# Substitutions in a minibinder against a Pontibacillus polyketide cyclase

The target was a polyketide cyclase from Pontibacillus, or possibly one domain of it.

Target sequence: MTAFSDQVTIAKPKEEVFTFLTSFDNATTIMPNVVKNEILTEGPFGVGTRFKETRLIRGREASSEIEVTEYEPNEKFSVRSELEGLATLYHYKLKSTETGGTEVTFECEINASSLKMKLIKPLFKRIMKKEDGDHVRRMKEAMEEENSEKS

Starting minibinder: SIDFADWFKSERVVEGAKLYNKLLKLVKEGGDVDEIRAIIDQQEKIAKGPMLKMMLEELEDMLKEYEAQ

The two are predicted to dock like this:
């Protein structure tokens, strides 16, 4: 069940959008509270790639391990993070528009499998929606940012 | 930095989550703003530790959003 979602249209070809989306250095640009990403695996980026993401949440650093679970170049990208009994999945789908842009559909799933985590899930969802609810809009803004007005 | 899993294992997070769920239910049922504020204010007087205080800030934000509707 979708916990929160968003959809934007970015005035860039989907190859460019996908490259931006899957370059984990860009996470600090589109999610202001992400301060660091450290790749943990060797080999080409794709399904099974794991990285450690560090966030600053209300002044406290919090880290999690994230794994790429779907990787279809220029089409789909998904990641999963798990706390014991609480799984969070981010899904992205890209679709070209008639004007040469890209429609990005984002969905977050949060799955609680223990009684404790079912209790925690609503608060966790609020925190993640507040932190990440606008990140694809921030991605659109970053990618569509014109070269500086300073000329 | 703290492991995110350790963050959510804290009993203080469970206490905060129970309070959040209670207040969320009151909001969904069209509950009285003054009653909800009184509950938050009481918990702020007795909250111990930075984790529970942080979670009370989230509850305050939720109430502000409810008030703005």
């Amino acid at each position: 069940m979708t916990a929160f979602s968003d959809q934007v249209t970015i005035a860039k070809p989907k190859e460019e959008v996908f490259t931006f989306l899957t370059s984990f250095d860009n996470a600090t640009t589109i999610m202001p509270n992400v301060v660091k990403n450290e790749i943990l695996t060797e080999g080409p980026f794709g399904v099974g790639t794991r990285f450690k993401e560090t966030r600053l949440i209300r002044g406290r650093e919090a880290s999690s391990e994230i794994e790429v679970t779907e990787y279809e170049p220029n089409e789909k990208f998904s990641v999963r993070s798990e706390l014991e009994g609480l799984a969070t999945l981010y899904h992205y789908k890209l679709k070209s528009t008639e004007t040469g842009g890209t429609e990005v559909t984002f969905e977050c799933e949060i799955n609680a499998s223990s009684l404790k985590m079912k209790l925690i899930k609503p608060l966790f969802k609020r925190i993640m929606k507040k932190e990440d609810g606008d990140h694809v809009r921030r991605m659109k803004e970053a990618m569509e940012e014109e070269n500086s007005e300073k000329s | 930095s703290i492991d995110f899993a350790d963050w959510f294992k804290s009993e203080r997070v469970v206490e905060g989550a129970k309070l959040y769920n209670k207040l969320l239910k009151l909001v969904k049922e069209g509950g009285d703003v003054d009653e909800i504020r009184a509950i938050i204010d009481q918990q702020e007087k007795i909250a111990k530790g930075p984790m529970l205080k942080m979670m009370l800030e989230e509850l305050e934000d939720m109430l502000k959003e409810y008030e703005a509707q």

All structures were modelled and all effects on binding estimated from them, without experimental testing.

## 1. Ala17Leu + Asp61Glu

In the binder's second helix, Ala17 rested against target Ile120; in its fourth, Asp61 formed salt bridges with target Arg58 and Lys130. The variant underperformed the starting design badly in silico and yielded no reliable pose. Leucine may have been too bulky for a space that accommodated alanine.

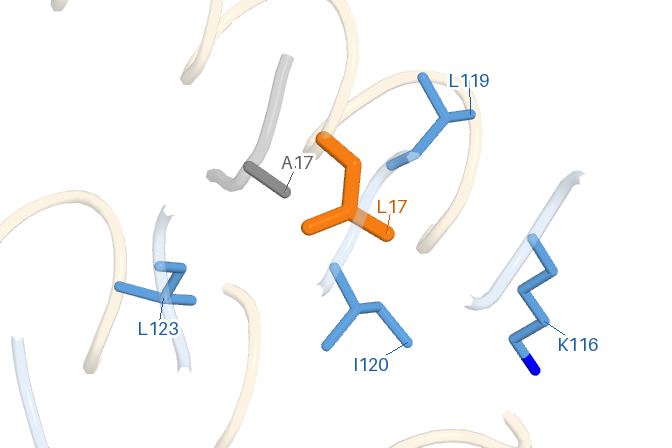
Ala17Leu near target Leu119 and Ile120, with the old side chain gray, the new one orange and target residues blue. Only one of the repeated predictions is pictured each time, with dashes for its possible hydrogen bonds; the text counts only contacts that most of the models share.

## 2. Phe4Val + Glu57Met

Phe4, in the first helix, covered a largely hydrophobic target patch including Ile57, Leu83 and Phe124, while binder Glu57 paired with target Arg58. This variant was a poorer predicted binder. Valine no longer reached Ile57 or Phe124, and methionine touched Arg58 without a salt bridge; either loss could have mattered.

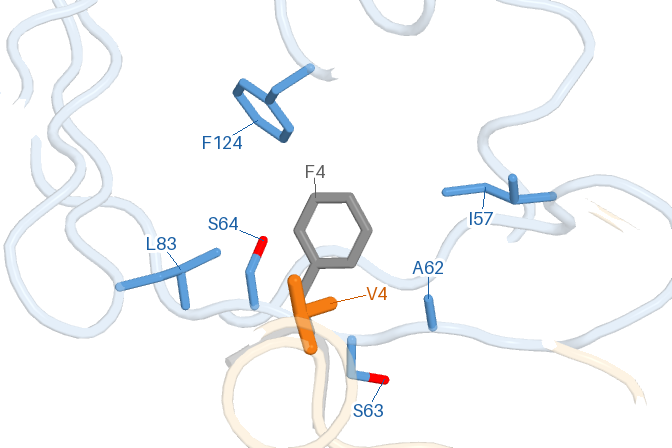
Phe4Val among target Ile57, Leu83 and Phe124.

## 3. Val14Ile + Glu57Tyr + Met62Trp

Binder Val14, Glu57 and Met62 contacted target Lys116, Arg58 and Arg126, respectively. The combination was far inferior by the score. The larger residues kept those partners, but tyrosine offered no charge and binder Glu58 lost its salt bridge to Arg126, suggesting weaker electrostatic pairing.

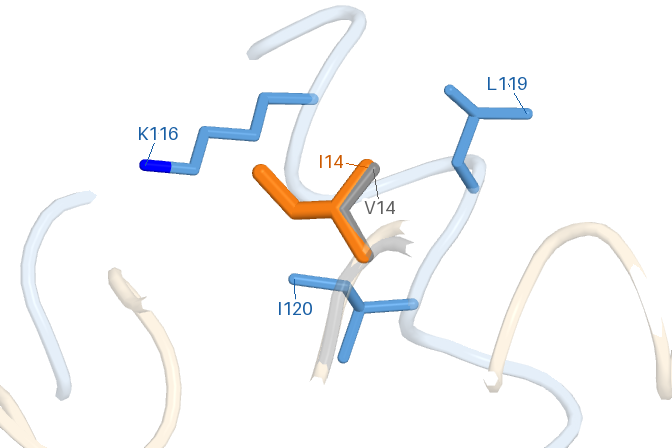
Val14Ile beside target Lys116, Leu119 and Ile120.

## 4. Met54Val + Met62Ile

These fourth-helix methionines lay against target Arg58 and Arg126, respectively. The variant outperformed the starting design in silico and became the current lead. Val54 additionally reached target Ile57, Arg60 and Ile127, while Ile62 stayed on Arg126. Compact, branched side chains may have let the helix settle closer, although neither substitution was tested alone.

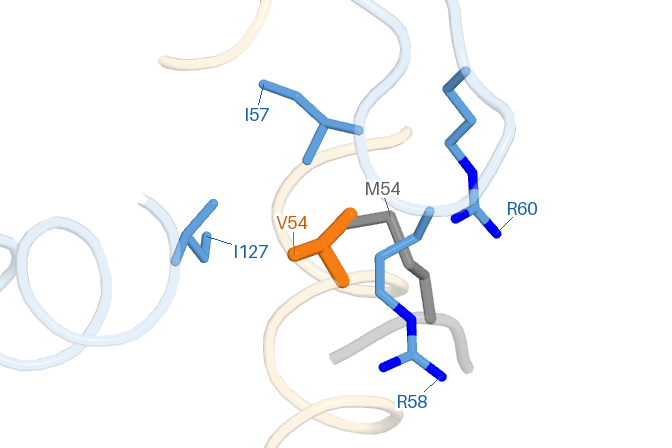
Met54Val with target Ile57, Arg58, Arg60 and Ile127.

## 5. Phe8Leu + Glu58Phe + Ile62Val

Binder Phe8 touched target Leu83, Met117 and Ile120, and Ile62 touched Arg126. Binder Glu58 formed salt bridges with Arg58, Arg126 and Lys130. The result was a much poorer predicted binder than the current lead. Leu8 and Val62 remained in contact, but Phe58 offered only packing, which probably left the basic cluster without its central counter-charge.

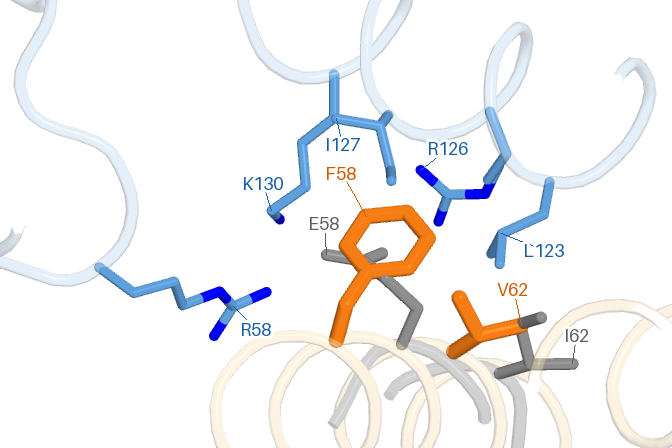
Glu58Phe and Ile62Val facing target Arg58, Arg126 and Lys130.

## 6. Ile2Val + Phe4Leu

Binder Ile2 and Phe4 both formed backbone hydrogen bonds with target strand residue Ser63, and Phe4 also filled the hydrophobic patch. The variant was comparable by the score, so the current lead stood. The bonds, which need no particular side chain, persisted. Leucine lost Phe124 but kept Ile57, Ala62 and Leu83, apparently enough to replace the ring.

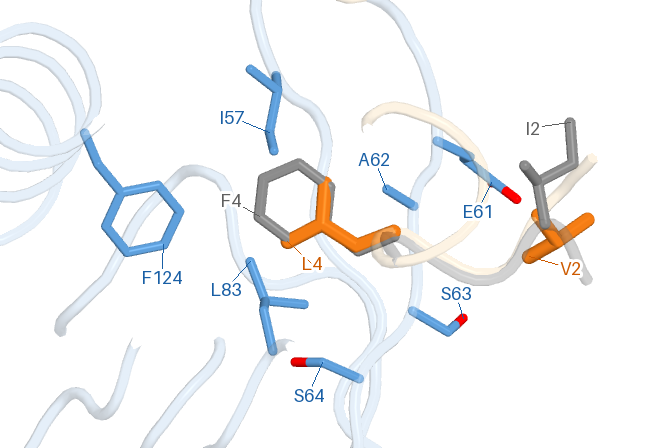
Phe4Leu and Ile2Val near target Ala62, Ser63 and Leu83.

## 7. Met55Ile + Glu57Asp + Asp61Gln

Binder Met55 touched target Leu123, Glu57 paired with Arg60, and Asp61 with Arg58 and Lys130. In silico, the variant underperformed. Ile55 retained Leu123, the shorter Asp57 switched to Arg58, and Gln61 kept only a hydrogen bond to Lys130. Removing an acid from this positive surface was a plausible cost.

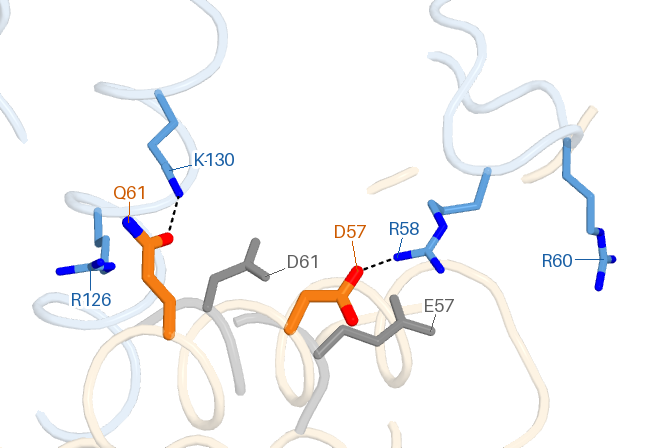
Asp61Gln and Glu57Asp with target Arg58, Arg60 and Lys130.

## 8. Ala5Trp + Lys9Gln

In the first helix, Ala5 and Lys9 only grazed target Leu83 and Lys116, respectively. By the score, the variant was markedly inferior. Tryptophan spread across the hydrophobic patch and Gln9 touched Met117, but binder Ile2 and Phe4 lost their backbone bonds to Ser63. The large ring seemingly displaced the existing anchor.

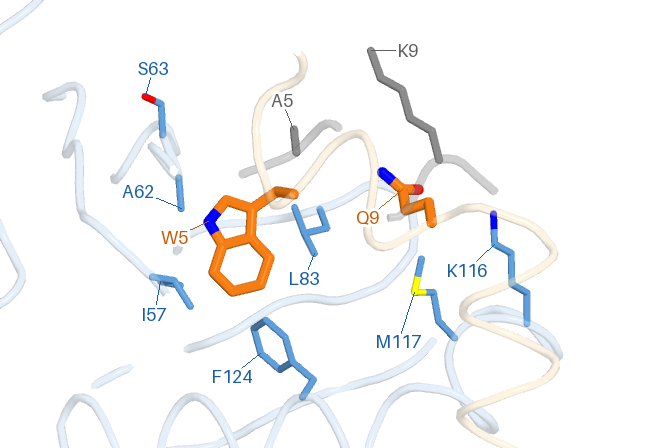
Ala5Trp and Lys9Gln near target Ser63, Leu83 and Met117, with the old binder laid onto the new pose.

## 9. Ala17Glu + Glu57Trp

Binder Ala17 sat against target Leu119, and Glu57 engaged Arg58 and Arg60. The variant underperformed heavily in silico, and its placement was uncertain. A carboxylate against a hydrophobic helix face, or the loss of one beside the arginines, could have been responsible.

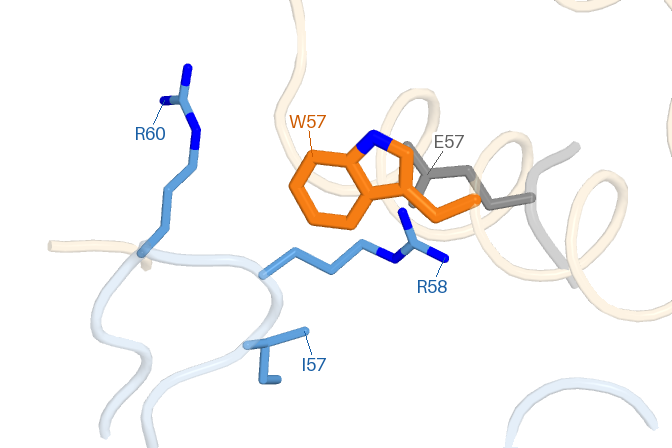
Glu57Trp near target Ile57, Arg58 and Arg60.

## 10. Glu57Arg + Glu58Phe

Together, these binder glutamates paired with target Arg58, Arg60, Arg126 and Lys130. Replacing them produced a far poorer predicted binder. Arg57 scarcely met the target, and Phe58 lay on Ile57, Arg58 and Ile127. Their salt bridges were gone, and the added positive charge was probably repelled.

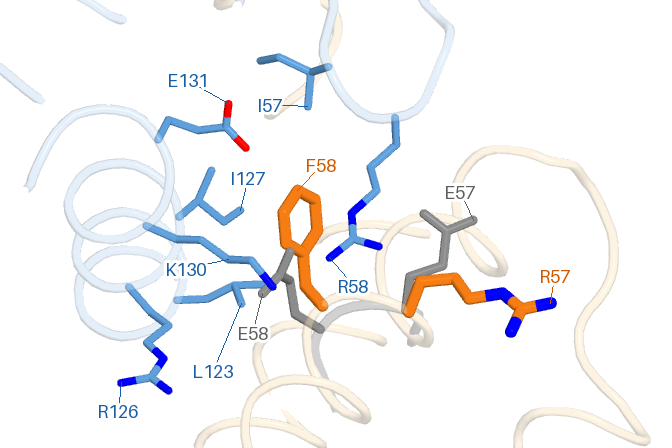
Glu58Phe and Glu57Arg facing target Arg58, Arg126 and Lys130.

## 11. Met51Arg + Glu65Tyr

In the fourth helix, Met51 brushed target Leu123 and Glu65 paired with Arg126. The variant was greatly inferior by the score. No dependable pose emerged, but placing a charge near leucine and removing an acid near arginine were both plausible liabilities.

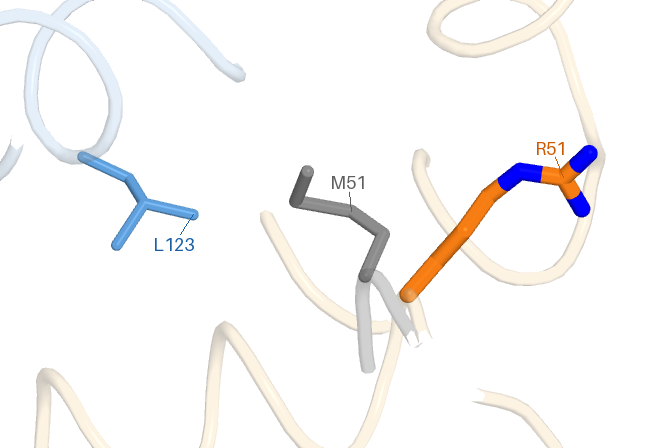
Met51Arg near target Leu123, with the variant laid onto the earlier design's pose.

## 12. Phe8Val + Ser10Asp + Tyr20Phe

Binder Phe8 contacted target Leu83, Met117 and Ile120, loop residue Ser10 had no stable partner, and Tyr20 touched Leu123. This better predicted binder became the current lead. Val8 and Phe20 kept the same partners, and Asp10 found none. The contacts did not explain the gain.

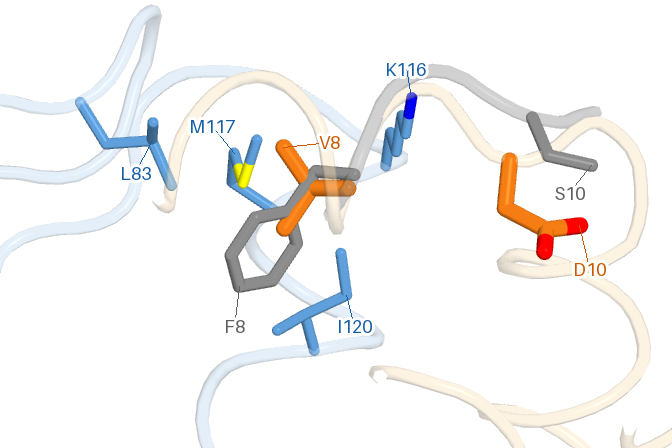
Phe8Val and Ser10Asp with target Leu83, Met117 and Ile120.

## 13. Lys18Phe + Val54Tyr

Binder Lys18 lay along target Leu119, and Val54 against Ile57 and Arg58. The variant substantially underperformed the current lead in silico. Phe18 hardly reached Leu119. Tyr54 added Ile127, but binder Phe4, Trp7 and Val8 all lost packing, suggesting that the extra bulk disturbed the first helix.

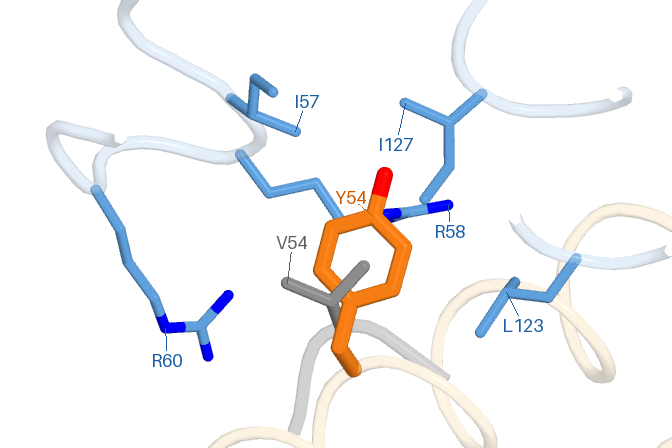
Val54Tyr among target Ile57, Arg58 and Ile127.

## 14. Ser1Glu + Glu57Gln

The binder's terminal Ser1 touched target Glu61, while Glu57 paired with Arg60. The variant proved far inferior by the score. Glu1 formed a salt bridge with target Lys52, and Gln57 hydrogen-bonded to Arg58. Because glutamine preserves size but not charge, the lost Arg60 pairing was a likely contributor.

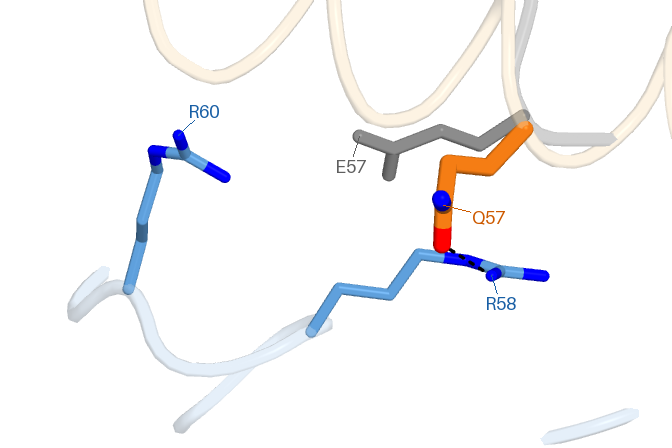
Glu57Gln beside target Arg58 and Arg60.

## 15. Ser1Arg + Phe20Tyr

Binder Ser1 contacted target Glu61, and Phe20 contacted Leu123. The pair gave a much poorer predicted binder. Arg1 made little contact with Glu61, while the restored tyrosine added Pro122 and Arg126. Binder Phe4 lost its backbone bond to Ser63 and its contact with Phe124, so a rearranged N-terminus may have outweighed that extra packing.

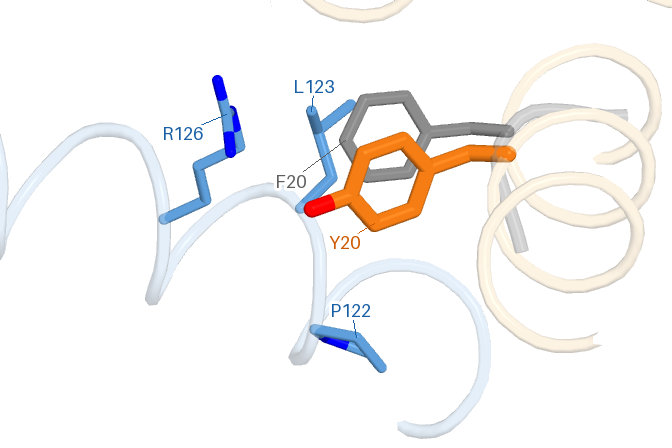
Phe20Tyr with target Pro122, Leu123 and Arg126.

## 16. Phe4Leu + Met51Leu

Binder Phe4 occupied the patch around target Leu83 and Phe124, whereas Met51 only skimmed Leu123. The variant was superior by the score and became the current lead. Leu4 retained Leu83, Phe124 and the Ser63 bond, and Leu51 engaged both Leu123 and Phe124. Since Phe4Leu had appeared in a neutral variant, better hydrophobic packing by Leu51 was the likelier explanation, though it was not isolated.

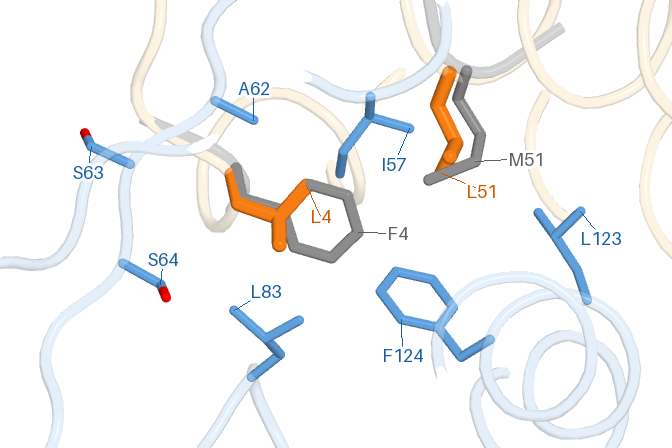
Phe4Leu and Met51Leu around target Leu83, Leu123 and Phe124.

## 17. Ile2Lys + Lys18Phe + Asn21Ser

Binder Ile2 lay against target Glu61 and Ser63, Lys18 touched Leu119, and Asn21 hydrogen-bonded to the Leu119 backbone while touching Pro122. In silico, the variant underperformed by a wide margin. Phe18 kept Leu119, but Lys2 retained only backbone pairing with Ser63. Ser21 lost both of asparagine's interactions, probably because it was too short.

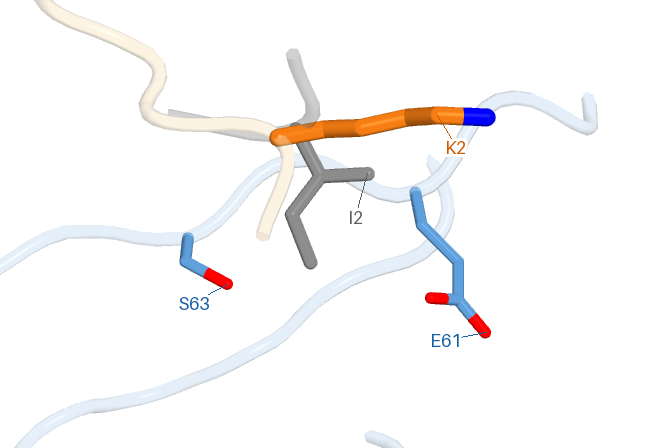
Ile2Lys beside target Glu61 and Ser63.

## 18. Leu4Lys + Lys53Arg + Glu65Lys

Binder Leu4 contacted target Leu83 and Phe124, Lys53 lightly touched Arg60, and Glu65 paired with Arg126. The variant was a far poorer predicted binder. Lys4 approached target Arg55, Arg53 approached Arg60, and Lys65 lost steady contact. Repulsion probably compounded the loss of hydrophobic packing, including that of binder Leu51.

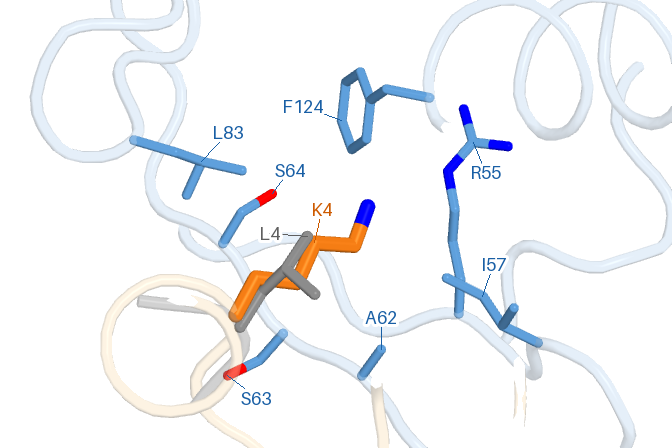
Leu4Lys among target Arg55, Leu83 and Phe124.

## What the predictions favored

The best design was variant 16, which carried Phe4Leu + Phe8Val + Ser10Asp + Tyr20Phe + Met51Leu + Met54Val + Met62Ile. It greatly outperformed the starting design in silico, with a confidently modelled interface.

Final sequence: SIDLADWVKDERVVEGAKLFNKLLKLVKEGGDVDEIRAIIDQQEKIAKGPLLKVMLEELEDILKEYEAQ

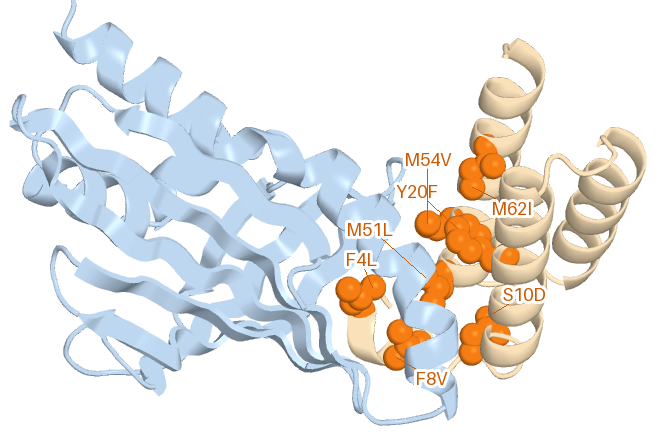
The final complex, with the target pale blue, the binder pale orange and side chains differing from the start as orange spheres.

The predictions favored moderately sized hydrophobic residues at binder positions 4, 8, 51 and 54, facing target Leu83, Met117, Leu123, Phe124 and Ile57. Along the target's helix, the preferred design held small Ala17 against Leu119 and Ile120, Phe20 against Leu123, and Asn21 bonded to the Leu119 backbone. Binder residues 2 and 4 anchored the N-terminus through backbone bonds to Ser63.

The target's Arg58, Arg60, Arg126 and Lys130 were best served by acids at binder positions 57, 58, 61 and 65, with Ile62 against Arg126. The predictions disfavored removing those acids, adding positive charge nearby, enlarging Ala17, or placing large aromatics at positions 5 and 54. Because every variant combined substitutions, these preferences remained inferences about individual positions.